Q: What is the target?

A: An ArsR family transcriptional regulator from Oceanicella actignis, possibly just one domain of it. The binder is a nanobody. A structure prediction model supplies every structure and binding outcome discussed here, and none is measured.

Q: Here is the target sequence: MDLAEFLAALADPVRLGALRIVWSDGEHCVCELMERLGASQSRMSRHMKVLRQAGVVLDRRDRQWVRYRRNPDLSPELTAIVEAVLRAGPAAEDARALAQAKGARAGAQTGVEGGAAR

And the starting nanobody: QVQLQESGGGLVQPGGSLRLSCAASGSISDLLLVGWYRQAPGKQREQVATIFRSGMTDYADSVKGRFTISRDNAKNTVYLQMNSLKPEDTAVYYCNAMRLYPRGRYDMSWGQGTQVTVSS

Backbone model:
Amino acid sequence: MDLAEFLAALADPVRLGALRIVWSDGEHCVCELMERLGASQSRMSRHMKVLRQAGVVLDRRDRQWVRYRRNPDLSPELTAIVEAVLRAGPAAEDARALAQAKGARAGAQTGVEGGAAR
Amino acid sequence: QVQLQESGGGLVQPGGSLRLSCAASGSISDLLLVGWYRQAPGKQREQVATIFRSGMTDYADSVKGRFTISRDNAKNTVYLQMNSLKPEDTAVYYCNAMRLYPRGRYDMSWGQGTQVTVSS
Repeated sequence: MDLAEFLAALADPVRLGALRIVWSDGEHCVCELMERLGASQSRMSRHMKVLRQAGVVLDRRDRQWVRYRRNPDLSPELTAIVEAVLRAGPAAEDARALAQAKGARAGAQTGVEGGAAR
Repeated sequence: QVQLQESGGGLVQPGGSLRLSCAASGSISDLLLVGWYRQAPGKQREQVATIFRSGMTDYADSVKGRFTISRDNAKNTVYLQMNSLKPEDTAVYYCNAMRLYPRGRYDMSWGQGTQVTVSS
């Protein structure tokens, strides 16, 4: 994967918020990511697939829920990029607010399919 | 660990409605989520609907627009309103709750299940 593709994988408020959560210790259930970032399971799965394909996170199925953790085998150079991006960006709570604002605009005003379901 | 008891299952004709209740033995307001799962004979248990501590909801595609999850924190109860029921909705429905601890550890509780049968 070239550097431009790697940077593109990080260039999304939801993915940055998710990555900030996952970059801490331990494993994180997709359910935790959904709650903290205000995103549906399908939206989180699509975003986490992008991060996994970039090699930034690893996944593991645990019964009904997928769990995510940082990839310890990411190169030192790419790890330094991720860590610098996370230091520069907003906290996970701010990322949740951004993700919820995007979802609310997308769902609240269309109404065409029977309402603003979310 | 919280204890969960489901109620409201039964036999209903296609197109009918049922409301399932999940009563918790303790406070539900600080659980990460409370949700409904179902398992039909010979199939894996699948998520139906989840309500999160924040109030956000998530639904399986097969039930969107027909099922509504809600909660009453004062009564420590979560509800699943099931409308426009189809034979494919026939299953045992389980209530589930998750408490999240630091460093991504969690604790899960399951109810014993309530049968929903949709048949003419």

Where do they meet?

A: On a helical patch of the target carrying Cys31, Glu32, Met34 and Glu35, and a neighboring stretch of strand and loop from Asp62 to Arg67. The nanobody's CDR1 and CDR2 cover the helix, while CDR3 reaches both regions. Numbering runs sequentially along each chain, without an antibody scheme. Each variant is compared with the parent sequence, the best design up to that point.

Q: What does L32R/G104Q do?

A: It gives a poorer predicted binder, with no reliable docking. In the parent, CDR1's Leu32 rests against the target's Cys31 and Glu35, and CDR3's Gly104 hydrogen bonds through its backbone to target Arg67. Adding charge at the first or bulk at the second could be responsible.

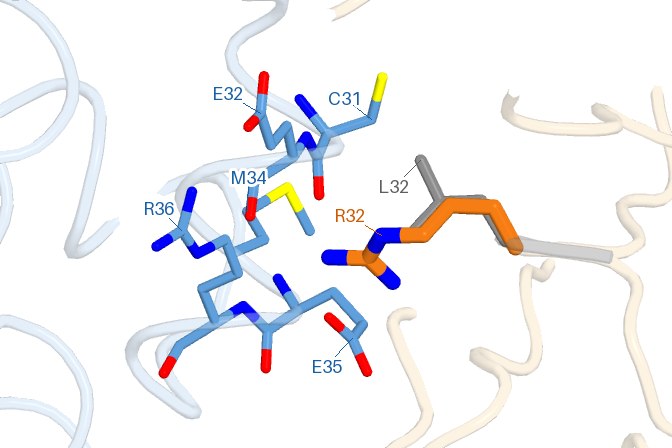
L32R overlaid on the parent's pose near target Cys31 and Glu35, with the old side chain gray, the new one orange and target residues blue. Dashes in these pictures mark polar contacts in a single prediction; only those that persist from model to model count as bonds in the text.

Q: And T50D/F52G/G104T?

A: This is also a poorer predicted binder, and its placement is uncertain. The binder's Thr50 has no stable contact, but Phe52 in CDR2 covers the target's Cys31, Met34 and Glu35. Glycine removes that ring, a plausible cost, though the three mutations cannot be separated.

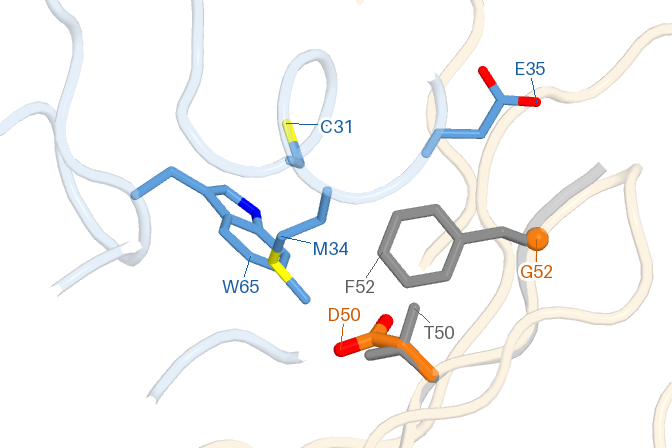
F52G and T50D overlaid on the parent's pose near target Cys31, Met34 and Trp65.

Q: How does L32A/F52N fare?

A: The variant is a poorer predicted binder and finds no convincing pose. Both mutations shrink hydrophobic side chains that lie against the target's Cys31 and Glu35, probably leaving the helix less well covered.

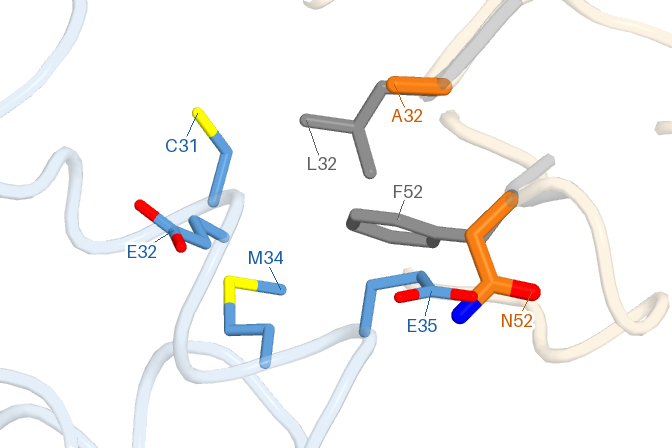
F52N and L32A overlaid on the parent's pose near target Cys31 and Glu35.

Q: What about F52W/G104L/Y106F?

A: A poorer predicted binder results, without a dependable pose. Tryptophan and leucine add bulk, while phenylalanine lacks the hydroxyl of CDR3's Tyr106, a residue that hydrogen bonds to target Asp62. Crowding or lost bonding could each contribute.

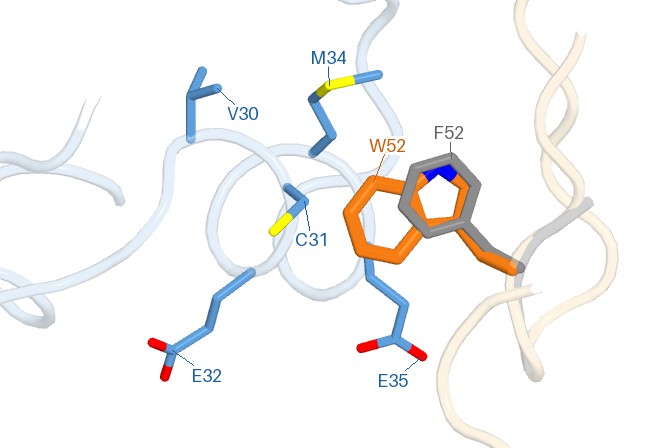
F52W overlaid on the parent's pose near target Cys31, Met34 and Glu35.

Q: What happens with F52Y/S54T/Y106S?

A: It is a poorer predicted binder whose docking remains unresolved. The two CDR2 mutations add small groups beside target Glu35, and serine removes the Tyr106 ring that leans on target Arg67. Which matters most is unclear.

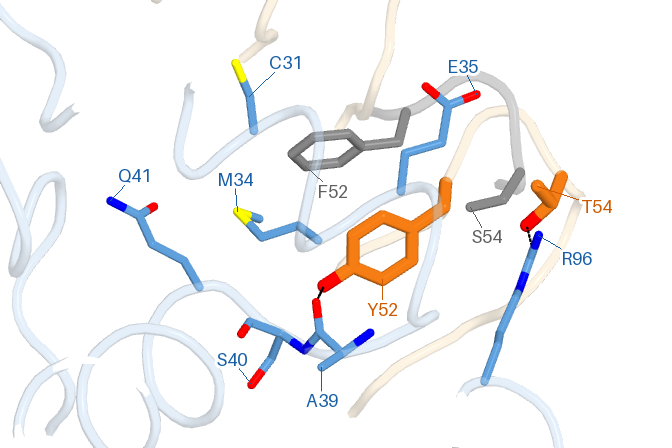
F52Y and S54T near target Cys31, Met34 and Glu35.

Q: And G104R/M108D?

A: This pair makes a better predicted binder. The binder's Arg104 replaces glycine's bond to target Arg67 with hydrogen bonds to the backbone of Asp25 and Glu27, and rests on His28. Where Met108 touched target Gln64, Asp108 forms a salt bridge with target Arg63, pairing opposite charges.

Elsewhere, binder Asn96 bonds to target Gln64, and binder Tyr106 to target Cys29 and Glu32, although Leu32 loses its hold on the helix. The broader polar network may explain the gain. Both mutations enter the parent sequence.

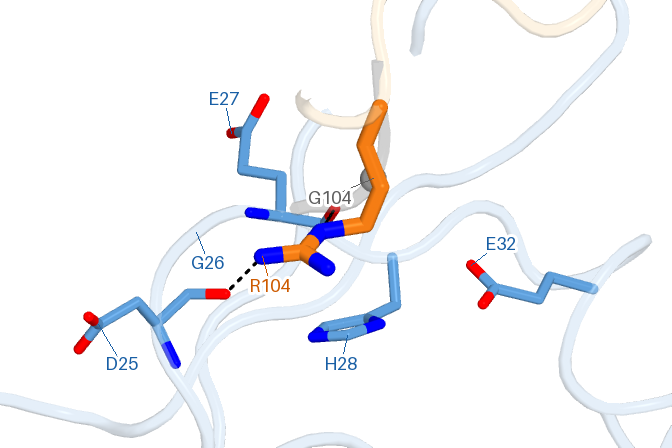
G104R near target Asp25, Glu27 and His28.

Q: What comes of S54R/D58Y/Y106D?

A: A much poorer predicted binder, with no trustworthy pose. Three binder contact points change together: Ser54 at target Glu35, Asp58 at Met34, Ser40 and Gln41, and Tyr106 at Cys29, Glu32 and Arg67. Aspartate at 106 might also be repelled by the target's Glu32.

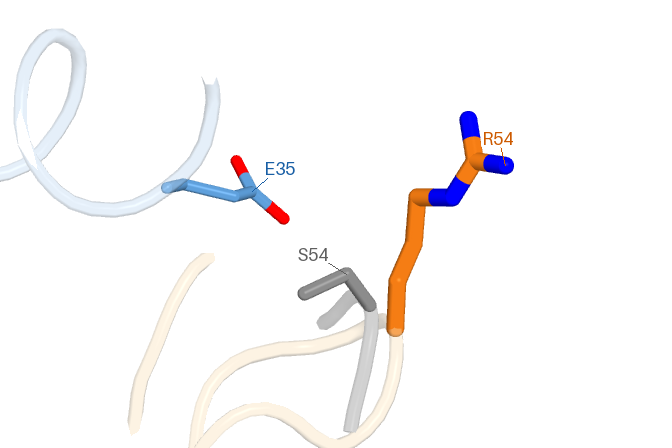
S54R overlaid on the parent's pose near target Glu35.

Q: How about M56R/R104N?

A: That is a poorer predicted binder. CDR2's Arg56 gains a salt bridge to target Glu35 and a bond to the Met34 backbone. However, the shorter Asn104 keeps only the bond to target Asp25, binder Phe52 leaves target Cys31, and binder Ser54 loses its backbone bond to Glu35. The new contacts apparently fail to repay these losses.

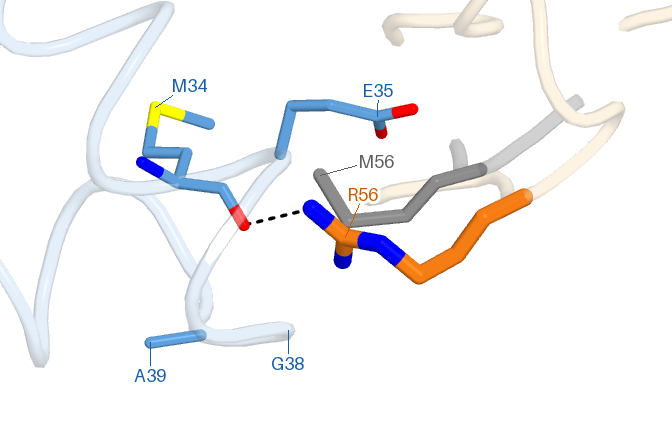
M56R near target Met34, Glu35 and Gly38.

Q: What does S54N do alone?

A: It yields a better predicted binder and is carried forward. Like serine, the binder's Asn54 touches target Glu35 and bonds to it through its own backbone. Its longer amide side chain also reaches Glu35's backbone, which likely secures CDR2 on the helix. Binder Leu32 regains contact with target Cys31 and Glu35, and binder Arg53 settles against Glu35.

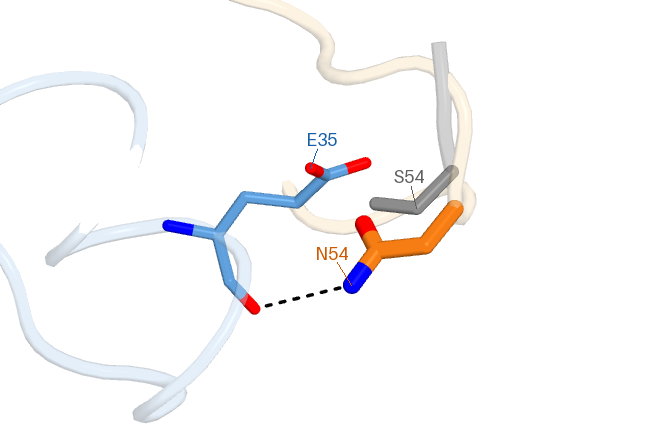
S54N beside target Glu35.

Q: And F52L/Y106F?

A: The result is a much poorer predicted binder that cannot be placed reliably. Leucine offers less surface than Phe52 to the target's helix, and Phe106 has no hydroxyl for the side-chain bonding that Tyr106 offers around target Cys29 and Glu32. Seemingly conservative swaps can still remove useful chemistry.

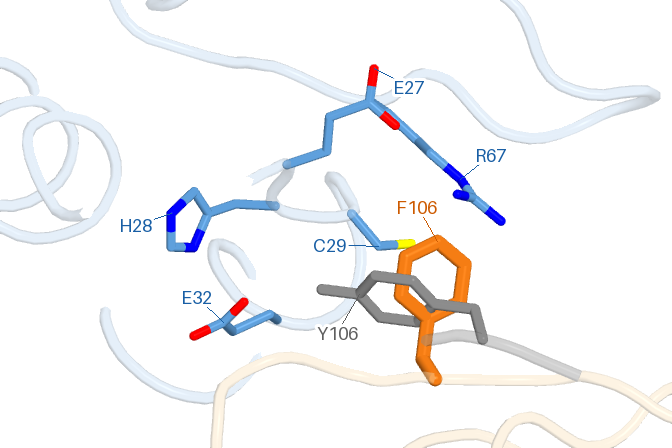
Y106F near target His28, Cys29, Glu32 and Arg67.

Q: What is the effect of N54H?

A: Histidine gives a poorer predicted binder. The pose moves, and His54 still touches target Glu35 but loses both hydrogen bonds to it, bonding to the target's Arg96 instead. The ring seems unable to reproduce asparagine's geometry.

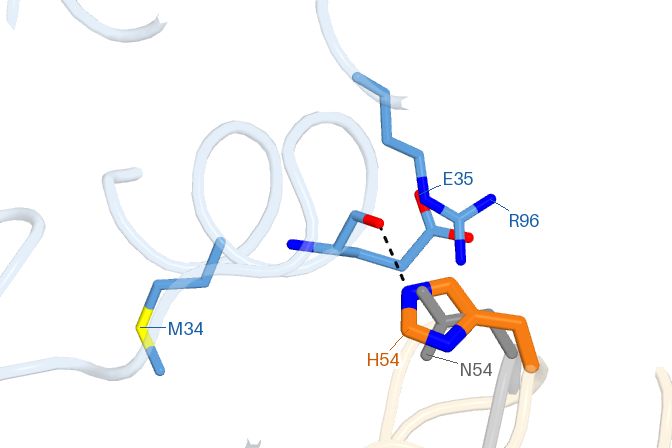
N54H near target Glu35 and Arg96, with the old binder overlaid on the new pose.

Q: How does N54I/R104F turn out?

A: It is a far poorer predicted binder, lacking a credible pose. Asn54 bonds to target Glu35, and Arg104 in this parent bonds to target His28. Neither replacement side chain can hydrogen bond, so both probably suit these polar surroundings badly.

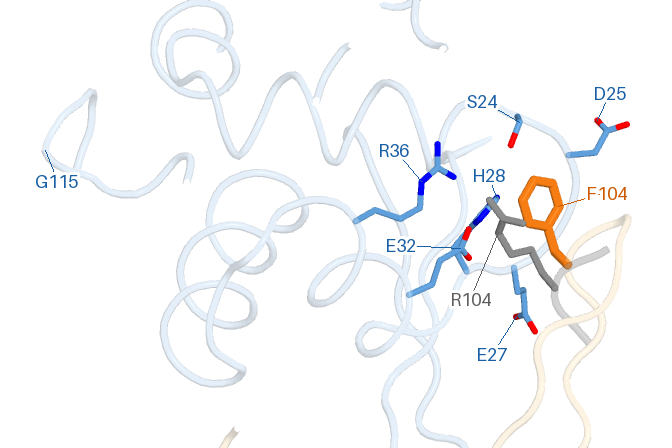
R104F near target Asp25, Glu27 and His28.

Q: What about L32F/R104S/D107S?

A: These produce a better predicted binder and become part of the parent sequence. In a shifted pose, the binder's Phe32 covers the target's Glu32 as well as Cys31 and Glu35. Arg104 engaged only His28, whereas the compact Ser104 keeps touching it and bonds to the Glu27 and Cys29 backbones, to Glu32 and, through its own backbone, to Arg67. Ser107 just grazes target Arg63, where aspartate had no stable contact.

Binder Tyr106 also moves its backbone-directed bond from target Cys29 to Asp62. Wider helix coverage and a closer CDR3 fit may both help, but no mutation can claim the gain alone.

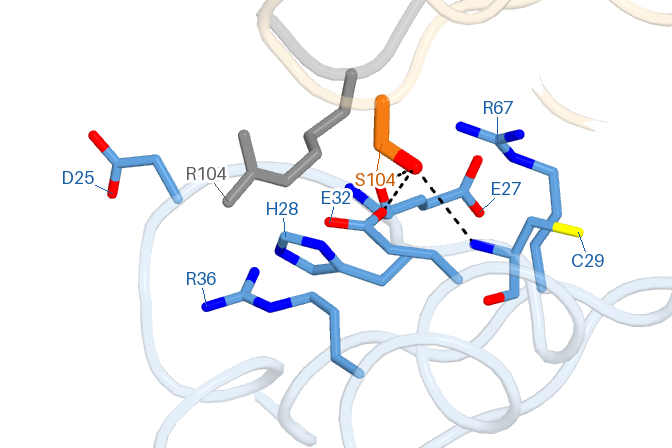
R104S near target Glu27, His28, Cys29, Glu32 and Arg67.

Q: What if N54S/S104G restores two starting residues?

A: The variant is a poorer predicted binder. Ser54 still bonds to target Glu35 but misses its backbone. Gly104 keeps only the backbone bond to target Arg67, giving up Glu27, His28, Cys29 and Glu32. Both losses suggest that these small polar side chains contribute.

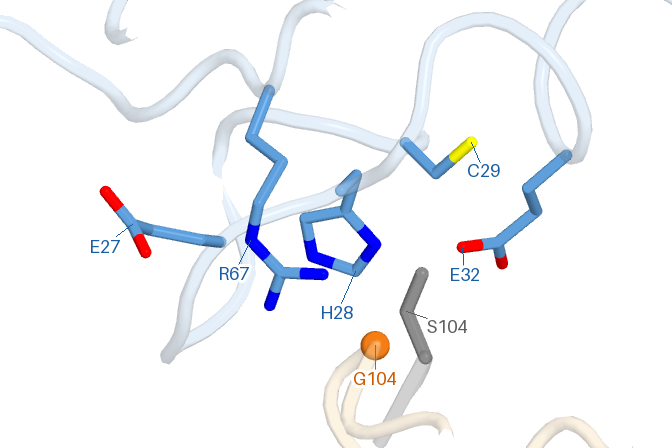
S104G near target Glu27, His28, Cys29, Glu32 and Arg67.

Q: And F32L/F52H/N96R?

A: Together they make a much poorer predicted binder, with no settled docking. Both binder phenylalanines on the target's helix give way to smaller residues. Arginine also replaces CDR3's Asn96, which bonds to target Gln64, and may be too long there.

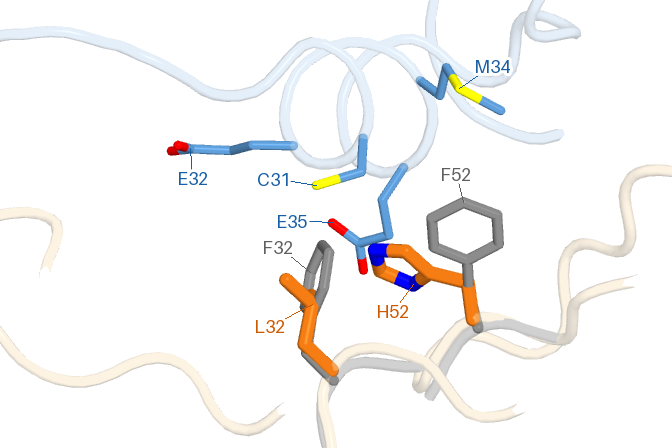
F32L and F52H overlaid on the parent's pose near target Cys31, Met34 and Glu35.

Q: What does I28L/Y106G give?

A: A far poorer predicted binder whose position is uncertain. CDR1's Ile28 makes no lasting target contact, whereas Tyr106 lies against the target's Asp62, Arg63 and Trp65. Losing that ring and loosening CDR3 with glycine is the likelier cause, though it is not isolated.

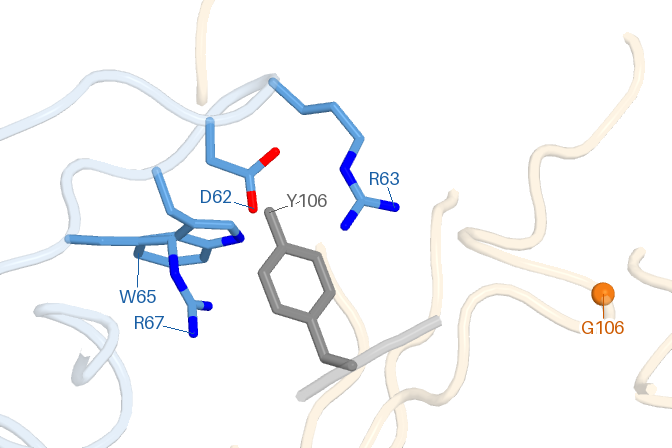
Y106G overlaid on the parent's pose near target Asp62, Arg63 and Trp65.

Q: How does F32Y compare?

A: It is about as good a predicted binder as the parent, which stays unchanged. Tyr32 keeps the ring contacts with the target's Cys31, Glu32 and Glu35 and adds a hydrogen bond to Glu35. Binder Asn54 loses its bond to that residue's backbone, so the changes may cancel.

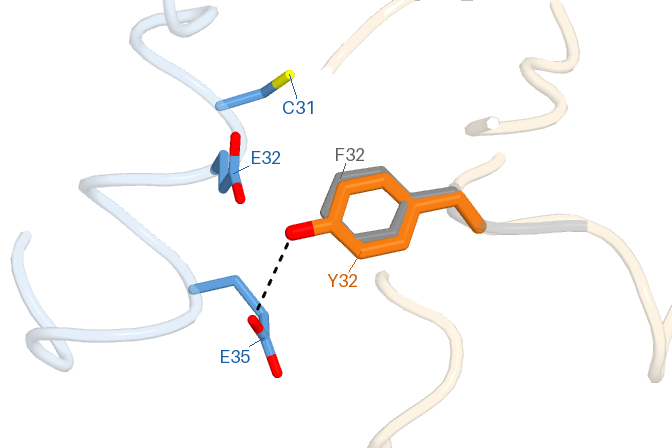
F32Y near target Cys31, Glu32 and Glu35, with the old binder overlaid on the new pose.

Q: And F32R?

A: Arginine makes a much poorer predicted binder. It forms a salt bridge with target Glu35 and still touches target Glu32, but abandons Cys31. Binder Asn54 loses a bond to Glu35, and binder Tyr106 loses one to target Asp62. Despite the acidic neighbors, this position appears to need a ring's broad surface more than a positive charge.

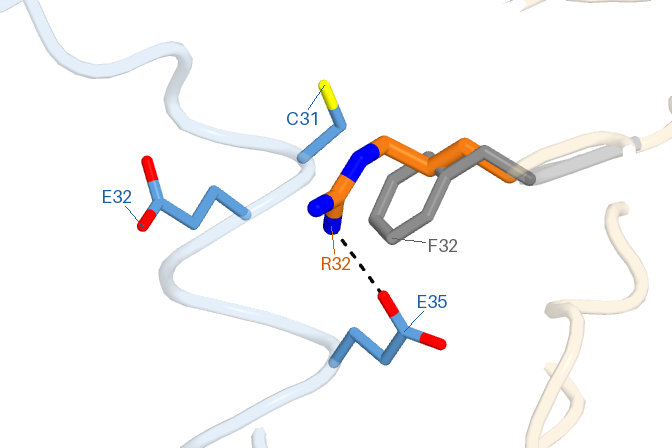
F32R near target Cys31, Glu32 and Glu35.

Q: What happens with R99K/S104G/D108E?

A: This is a much poorer predicted binder. Binder position 99 has no stable contact either way, and Glu108 retains aspartate's links to target Arg63 and Gln64. Gly104 again keeps only its bond to target Arg67, and binder Asn96 loses Gln64, while binder Arg103 gains a salt bridge to target Asp25. Losing serine's bonds probably contributes, but the contacts do not fully explain so large a drop.

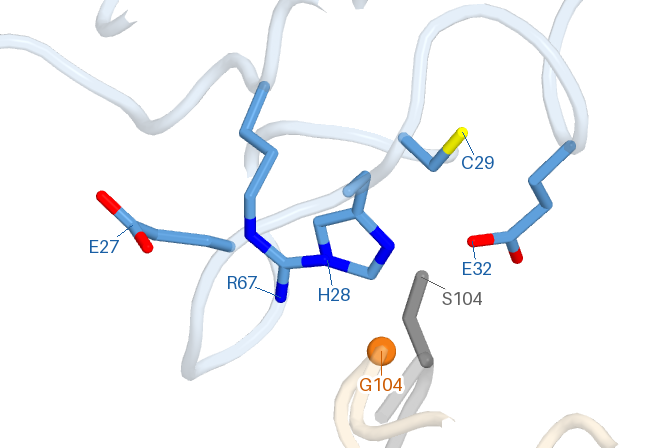
S104G beside target Glu27, His28, Cys29, Glu32 and Arg67.

Q: Which design is best overall?

A: The one carrying L32F/S54N/G104S/D107S/M108D relative to the start. It is a far better predicted binder than the starting nanobody, and its interface is modelled with confidence.

Its sequence is: QVQLQESGGGLVQPGGSLRLSCAASGSISDLFLVGWYRQAPGKQREQVATIFRNGMTDYADSVKGRFTISRDNAKNTVYLQMNSLKPEDTAVYYCNAMRLYPRSRYSDSWGQGTQVTVSS

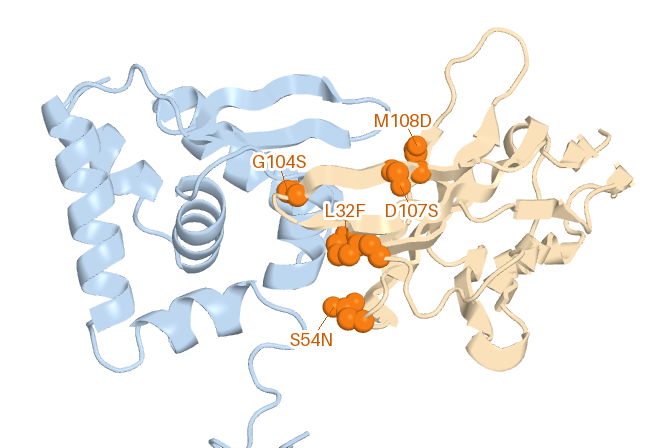
The final complex, with the target pale blue, the binder pale orange and side chains that differ from the start as orange spheres.

Q: What does this target want from a binder?

A: On the helix bearing Cys31, Met34 and Glu35, the predictions favor aromatic cover: phenylalanine or tyrosine at binder position 32, and phenylalanine at 52. Asparagine at 54 is preferred over serine or histidine, apparently because it reaches the backbone of target Glu35.

In CDR3, they favor serine at 104 for bonding to the target's Glu27 to Glu32 stretch, tyrosine at 106 against Asp62, Arg63 and Trp65, asparagine at 96 facing Gln64, and aspartate at 108 opposite Arg63. These preferences, like that at 52, rest on combined mutations and are less certain.

The predictions argue against replacing Phe52 or Tyr106, since every variant that does so loses a reliable pose, and against large hydrophobic residues at 104. They also discourage giving up packing for a salt bridge to target Glu35: arginine at binder position 32 or 56 makes that bridge, yet both variants are poorer predicted binders.